Side-chain swaps in a minibinder against a bacterial hemerythrin-like protein

The target, a hemerythrin-like domain-containing protein: MDPAQRTAFEAYLARVQAQRAELREAVAAVDEALARPLGTARWRERVHTALVELEHDLRDHVELTEGEDGLFETVLAEDTRLSPAVEQQRHEHDELGQRVAGSLATLEAVVPPEALPAFREELTTLVGDLVRHRQRVNDLIYEAFSVDLGGQG

The starting binder, 94 residues long: MSKKDDEEVIVIEVSPKGLKTKKLKASEVSGDVEIYSDLSLKEILEIADKIFDLLKSNGVKKPDDRTLKKIAMLLQFFDGAVIKNNPDDEEEEE

The two are predicted to dock like this:
């Protein structure tokens, strides 16, 4: 690999690695906020802060997977038979993004105390779905490589 | 160390035929086994360098753009892999 290719490769990896770490940290921050005692102003504030960070990091994840030269474009260039699996991940991105944005809107509209337990359950399910989504993206990568493309393409 | 020793892992096999990937049970992998989790950028780059060095030692001196994209994709999105050098793969000649 020539020096210019190496420099571009290193810069790309550094960018992606940082984005993956930020998303993982954001999901963990929501989970930690949800574990605290319900019904306090601190609970609402911590959950709101964590969801704002999650919304940003999820949006960046979507761009890195669905955007130009992203994961999905690369997977489909290698094997068009993976199109249904890629479409499923696009649908999950849309659904998860809408749920994060909706949860922010609900929280900013002041959740009444009697609705907080159900709201926490919705967010707990969202955290679990985000963890499972990450696993399904990893499985997509895994499926792409089970076709044994060999060395030089 | 890992409670997932029988978990499937991606094996990156380098040979004179180039780079191949496989899914194997962790317990079925032998030789120089490197299991990675939560890789730092430094660790990702070290793995990339090992792959490039093994490609070169197997006669693949300059990987093409498709191979580079494949390596980058592998290193972006998986939690662990094993790198295996197989210079005698089916084209066994010493």
């Amino acid at each position: 690999m020539d020096p210019a290719q190496r420099t571009a490769f290193e810069a790309y990896l550094a960018r992606v690695q940082a984005q993956r770490a930020e998303l993982r940290e954001a999901v963990a921050a929501v989970d930690e906020a949800l574990a605290r005692p319900l019904g306090t102003a601190r609970w609402r504030e911590r959950v709101h802060t964590a969801l704002v960070e999650l919304e940003h990091d999820l949006r960046d994840h979507v761009e890195l997977t669905e955007g130009e030269d992203g994961l999905f474009e690369t997977v489909l260039a290698e094997d068009t038979r993976l199109s249904p699996a890629v479409e499923q991940q696009r649908h999950e991105h849309d659904e998860l993004g809408q749920r994060v944005a909706g949860s922010l809107a609900t929280l900013e509209a002041v959740v009444p105390p009697e609705a907080l337990p159900a709201f926490r359950e919705e967010l707990t399910t969202l955290v679990g779905d985000l963890v499972r989504h990450r696993q399904r993206v990893n499985d997509l990568i895994y499926e792409a490589f089970s076709v044994d493309l060999g060395g030089q393409g | 160390m890992s409670k997932k020793d029988d978990e499937e892992v991606i094996v990156i096999e380098v040979s004179p035929k180039g780079l191949k990937t496989k899914k194997l049970k962790a317990s079925e992998v032998s030789g120089d086994v490197e299991i990675y989790s939560d890789l730092s950028l430094k660790e990702i780059l070290e793995i990339a360098d090992k792959i490039f060095d093994l490609l070169k030692s197997n006669g693949v001196k300059k990987p093409d753009d498709r191979t580079l994209k494949k390596i980058a994709m592998l290193l972006q999105f998986f939690d662990g892999a094993v790198i295996k050098n197989n210079p005698d793969d089916e084209e066994e000649e010493e």

The site was mostly helical. The binder's two helices lay against the target's first helix, around F9, L13 and Q17, and its second helix and strands met the target's C-terminal region, around Y142 and F145. All structures and outcomes here are model predictions that no experiment has checked. Swaps always name binder residues, and each variant was made from, and compared with, the best design so far, called the working design.

The first variant was K20Q+D38Y+P63I. K20 had rested on target D148, D38 had grazed target R24, and P63 had no steady partner. The modelled interface was about as good as before. Q20 only brushed target F145, Y38 found no partner, and the backbone of I63 hydrogen-bonded to target Q5.

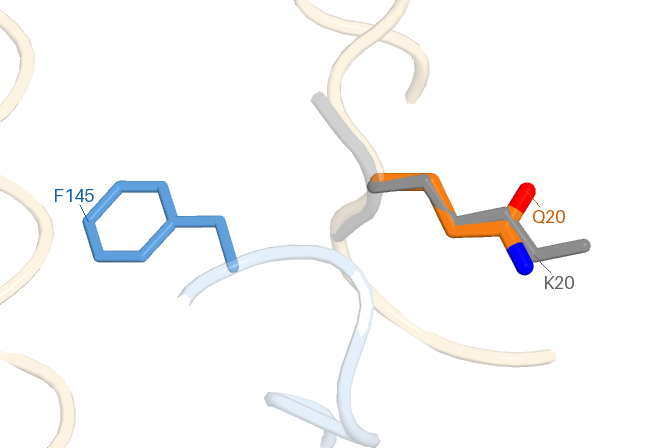
K20Q near target F145, with the old binder laid onto the new pose; in close-ups the old side chain is gray, the new one orange and target residues blue. The close-ups each come from a single predicted structure, whose polar contacts are dashed; the text counts only contacts that most of the models share.

D89G changed a tail residue with no lasting target contact. The prediction hardly moved. Glycine made no contact either.

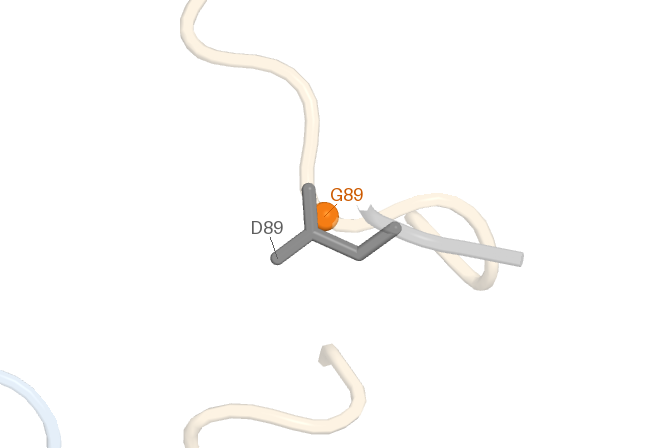
D89G, with no target residue close enough to draw.

In K23Y+K62H+F77S, K23 had lain against target Y142, K62 had paired with target D2, and F77 had nestled among target R20, T65, L71, V137 and I141. There was no clear predicted gain or loss. Y23 and H62 made only glancing contacts, while S77 met target N138 and hydrogen-bonded to Y142, perhaps offsetting the lost aromatic packing.

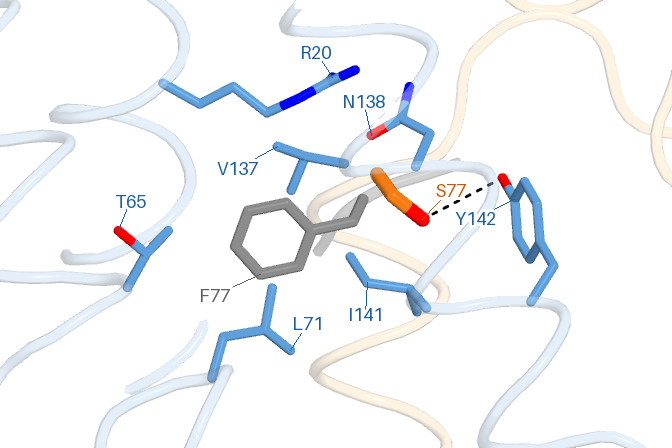
F77S among target R20, L71, N138, I141 and Y142.

Q76N shortened a residue in the second helix that had hydrogen-bonded to target Y12 and R20 and touched V16. The modelled interaction got much stronger, and this became the working design. N76 hydrogen-bonded to the backbone of target L13 and lay against V16 and Q17. Binder A72, M73 and F78 gained packing on target L13, I141 and Y142 respectively, suggesting that the shorter amide let the helix seat more snugly.

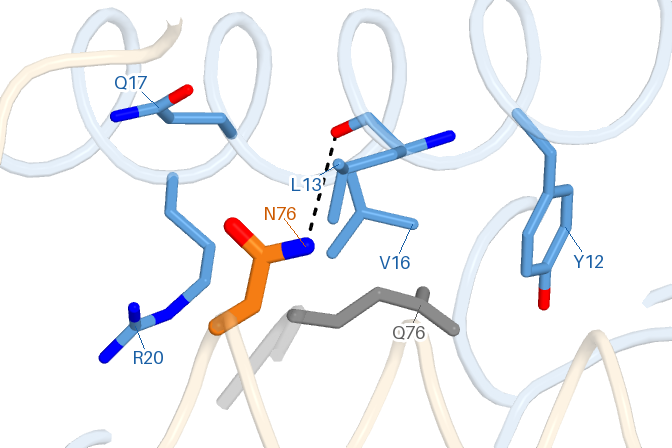
Q76N beside target Y12, L13, V16, Q17 and R20.

K70R replaced a lysine that formed a salt bridge with target E78 and lay along F145. The result was a predicted loss. Arginine kept both contacts and reached target L149, but binder T21 and P63 lost hydrogen bonds. The bulkier head may have disturbed the fit nearby.

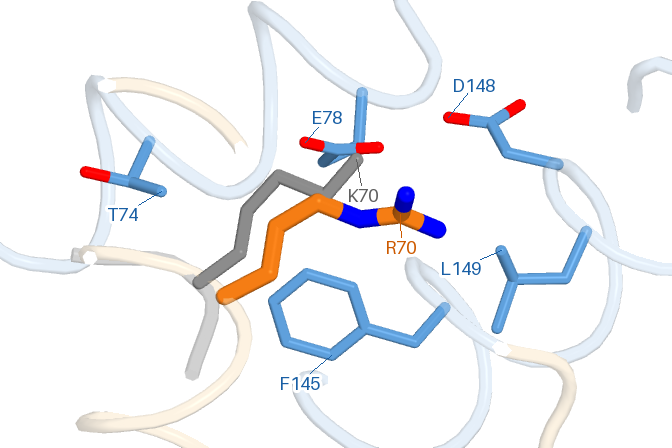
K70R with target E78, F145 and L149.

D49Y altered a residue in the first helix whose original salt bridge with target R6 was no longer steady. A large predicted gain followed, and the swap was kept. The tyrosine only skimmed target M1 and R6, but the pose shifted, and binder L19 now met target V147 and paired backbones with L149. The benefit may have come from that repositioning, since the ring's own contacts explain little.

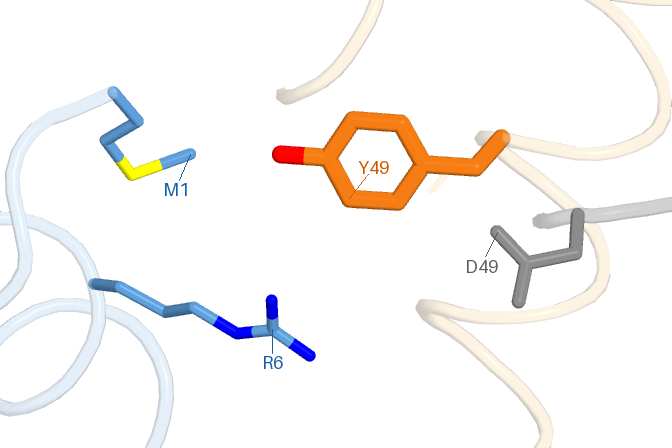
D49Y near target M1 and R6, with the old binder laid onto the new pose.

F78P removed a ring that sat against target N138 and Y142, just beyond the binder's second helix. The modelled interface deteriorated sharply. Proline hardly reached target R20 and N138, and binder L19 and T21 lost backbone hydrogen bonds to the target. Losing the ring and constraining the loop probably both mattered.

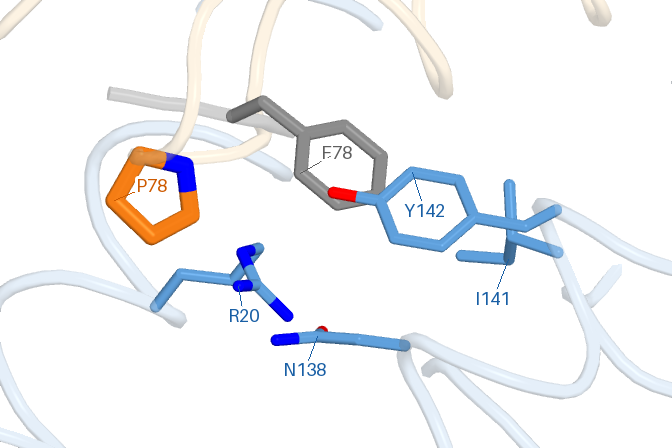
F78P near target R20, N138, I141 and Y142.

L74F enlarged a residue nestled against target Y142 and F145. This brought a large predicted loss. Phenylalanine added target I141, yet binder L19, P63 and T67 lost their packing on target V147 and L149. The larger side chain probably crowded a space that leucine already filled.

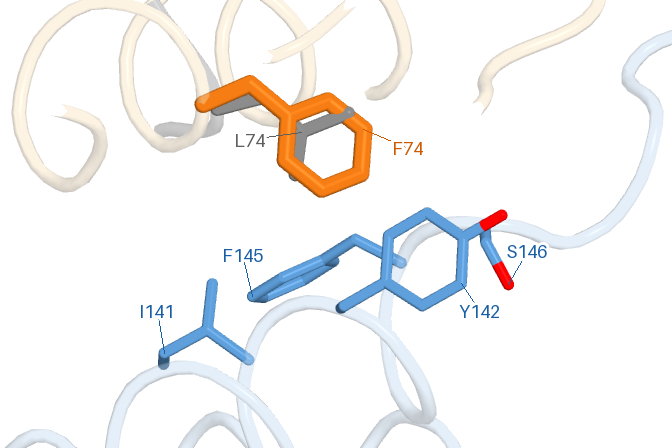
L74F with target I141, Y142 and F145.

I10Y changed a residue in the first strand that also leaned on target Y142. The modelled interaction got much weaker. Tyrosine hydrogen-bonded to target Q135 and D139, but the pose shifted and binder L19 came away from target V147. The new polar contacts apparently did not repay that displacement.

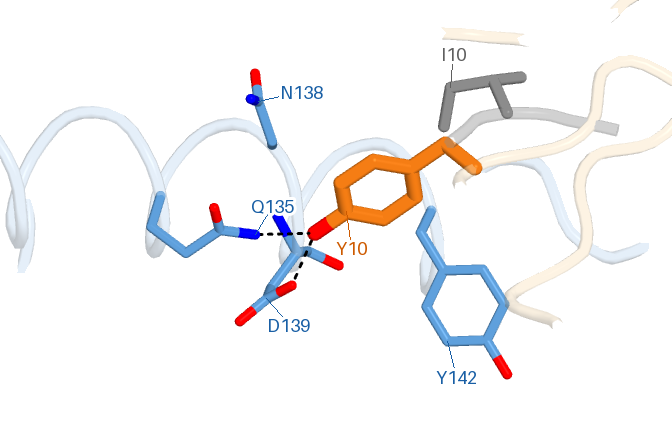
I10Y with target Q135, D139 and Y142, the old binder laid onto the new pose.

Next came L41P+L45I+E94Q. L41 had touched target L13 and A14, L45 had touched target F9 and E10, and E94 had no steady contact. The modelled interface improved, and all three swaps were carried forward. P41 extended its contacts to target E10 and Q17, I45 added target R6 and L13, and binder Y49 gained a hydrogen bond to the backbone of target M1. Q94 stayed free. Closer helix packing is a plausible cause, as proline is often tolerated at a helix's start, but no swap was tested alone.

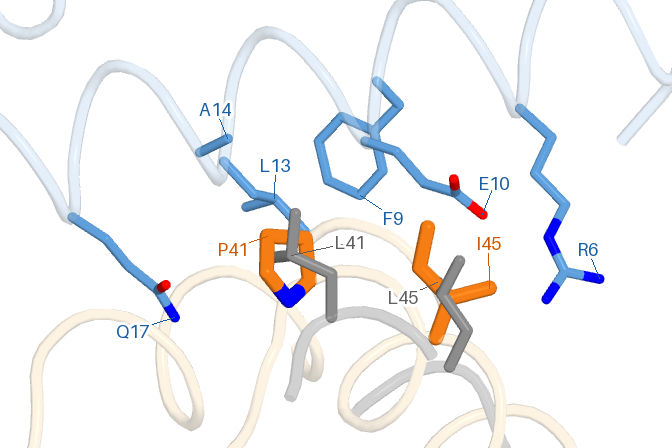
L41P+L45I along target R6, F9, E10, L13, A14 and Q17.

R66M replaced an arginine paired with target E78. Predicted binding held level, and the working design stayed as it was. Methionine scarcely reached E78, so this salt bridge seemed dispensable.

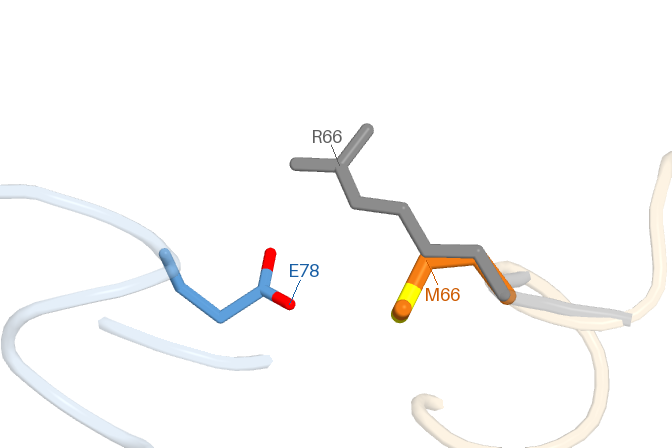
R66M beside target E78.

In Y49L+V60S+I71A, Y49 had hydrogen-bonded to the backbone of target M1, V60 had brushed target G151 and Q152, and I71 had grazed target V147. The modelled interaction got weaker. L49 only skimmed target R6, the other two had no steady contact, and binder P63 left target L149. Leucine cannot supply tyrosine's hydroxyl, but the smaller side chains at 60 and 71 could also have loosened the binder's fold.

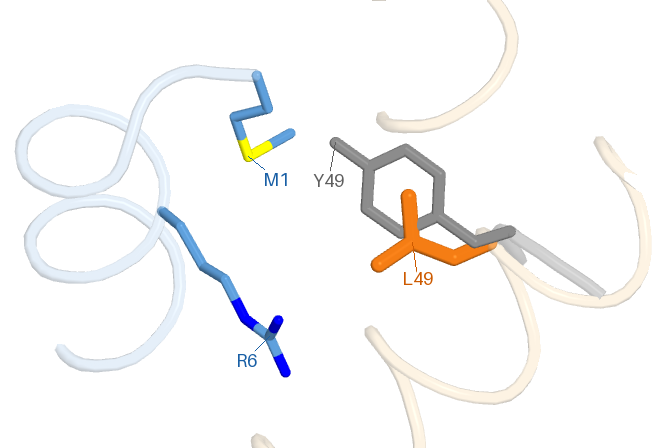
Y49L near target M1 and R6.

L19F+K23E+N76R touched three parts of the interface. L19 had engaged target V147 and L149, K23 had formed a salt bridge with target D139, and N76 had hydrogen-bonded to target L13 and Q17. The predicted loss was large. F19 lost the backbone pairing with L149, E23 put a negative charge near D139, and R76 kept the bond to Q17 but lost the one to L13. Any of these could have contributed.

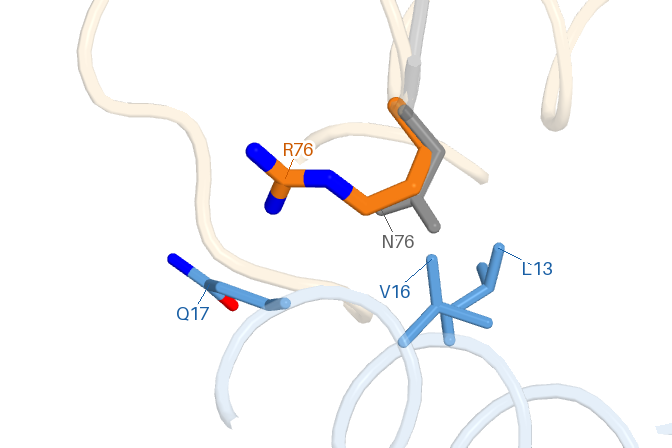
N76R against target L13, V16 and Q17.

K22R changed a strand residue at the fringe of target Y142. The modelled interface neither improved nor deteriorated appreciably. Arginine kept the same charge and the same marginal contact.

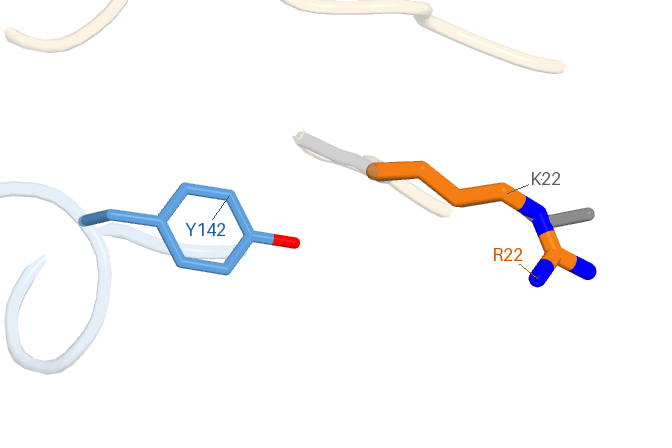
K22R near target Y142.

In G18L+P41Q+K70P, G18 had brushed target L149, P41 had sat against the target's first helix, and K70 had engaged target E78, F145, S146 and V147. A large predicted loss resulted. The model could not place the binder reliably, so no new contacts can be described. Proline within the second helix is a natural suspect, though the other swaps may share the blame.

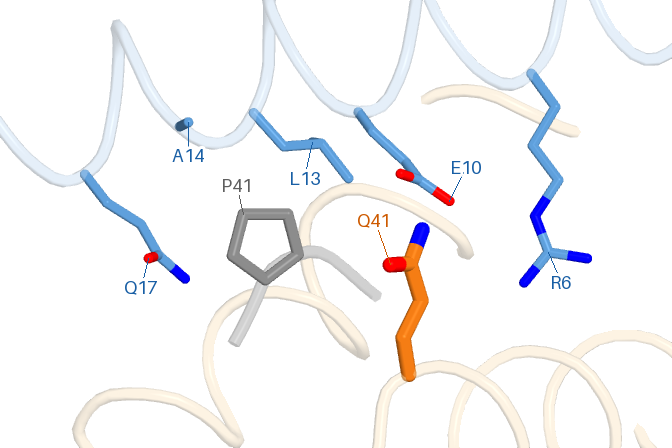
P41Q with target E10, L13, A14 and Q17, the variant laid onto the earlier design's pose.

For E8A+K22R+E46R, E8 had been close to the like-charged target D139, while K22 and E46 had just reached target Y142 and R6 respectively. The modelled interaction was essentially unchanged. A8 and R46 had no steady partners and R22 remained peripheral. Removing the apparent repulsion brought no evident benefit in this combination.

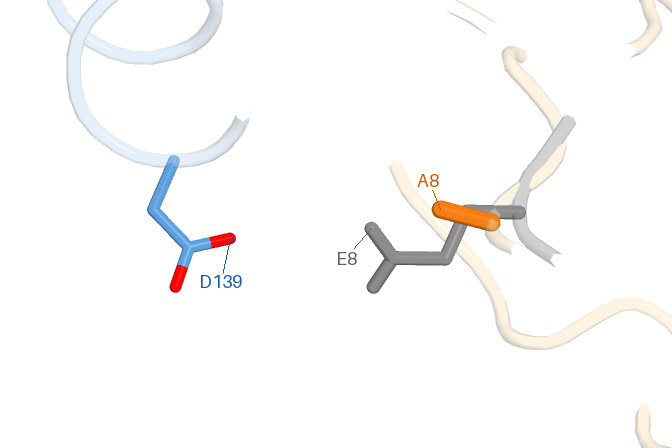
E8A near target D139.

T21S trimmed a strand residue that hydrogen-bonded to target Y142 and V147 and rested on V147. Predicted binding stayed much the same. Serine lost the packing but kept the hydrogen bonds and added another to Y142, suggesting that the hydroxyl and backbone mattered more than the methyl group.

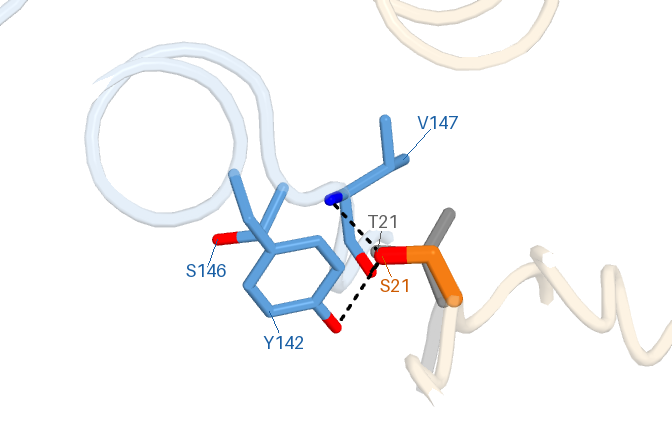
T21S with target Y142, S146 and V147.

In L19D+E46K+K70I, L19 had held target V147 and L149, E46 had grazed target R6, and K70 had paired with target E78 and hydrogen-bonded to the backbone of S146. The modelled interface deteriorated badly. The pose shifted, leaving D19 against target G150, I70 against target T74 and F145, and K46 without a partner. Binder K17 and T21 lost backbone pairing with target G151 and V147. A charge facing a hydrophobic patch and the loss of lysine's polar contacts are both plausible causes.

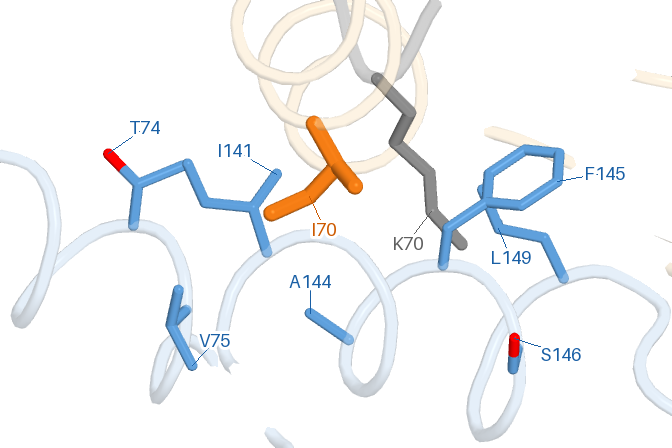
K70I among target T74, F145, S146 and L149.

The best design overall carried Q76N+D49Y+L41P+L45I+E94Q, a large predicted gain over the start, with a confidently modelled interface.

Its sequence: MSKKDDEEVIVIEVSPKGLKTKKLKASEVSGDVEIYSDLSPKEIIEIAYKIFDLLKSNGVKKPDDRTLKKIAMLLNFFDGAVIKNNPDDEEEEQ

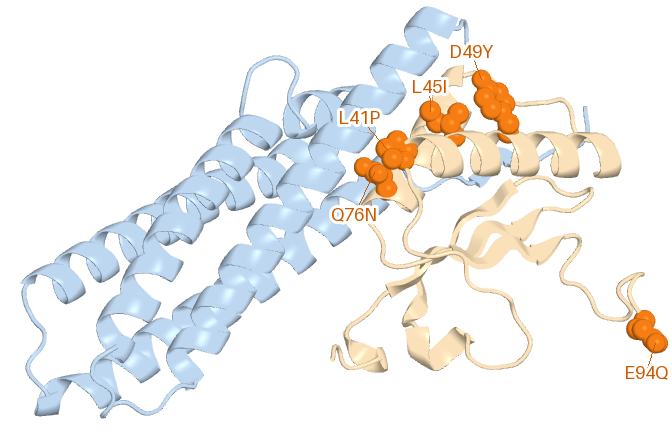
The final complex, target pale blue and binder pale orange, with side chains that differ from the start as orange spheres.

The predictions favor a binder that grips both the target's first helix and its C-terminal region. Against target F9, L13 and Q17, they favor a short amide at binder position 76 and compact hydrophobic residues at 41 and 45, although that pair's benefit was only seen jointly. Tyrosine is favored at 49, near target M1. Around target Y142 and F145, the binder's preferred residues were aliphatic I10 and L74, aromatic F78, and lysine at 70, which also reached target E78.

The favored pose pairs binder K17, L19 and T21 with the backbone of target G151, L149 and V147, with leucine at 19 and a small hydroxyl-bearing residue at 21. The large predicted losses that retained a reliable pose all disturbed contacts along this stretch. Binder positions 22, 66 and 89 tolerated the swaps tried. The predictions argue against aromatic bulk at 10 or 74, proline at 78 and arginine at 70 and, less certainly, against proline in the second helix or acidic residues at 19 and 23.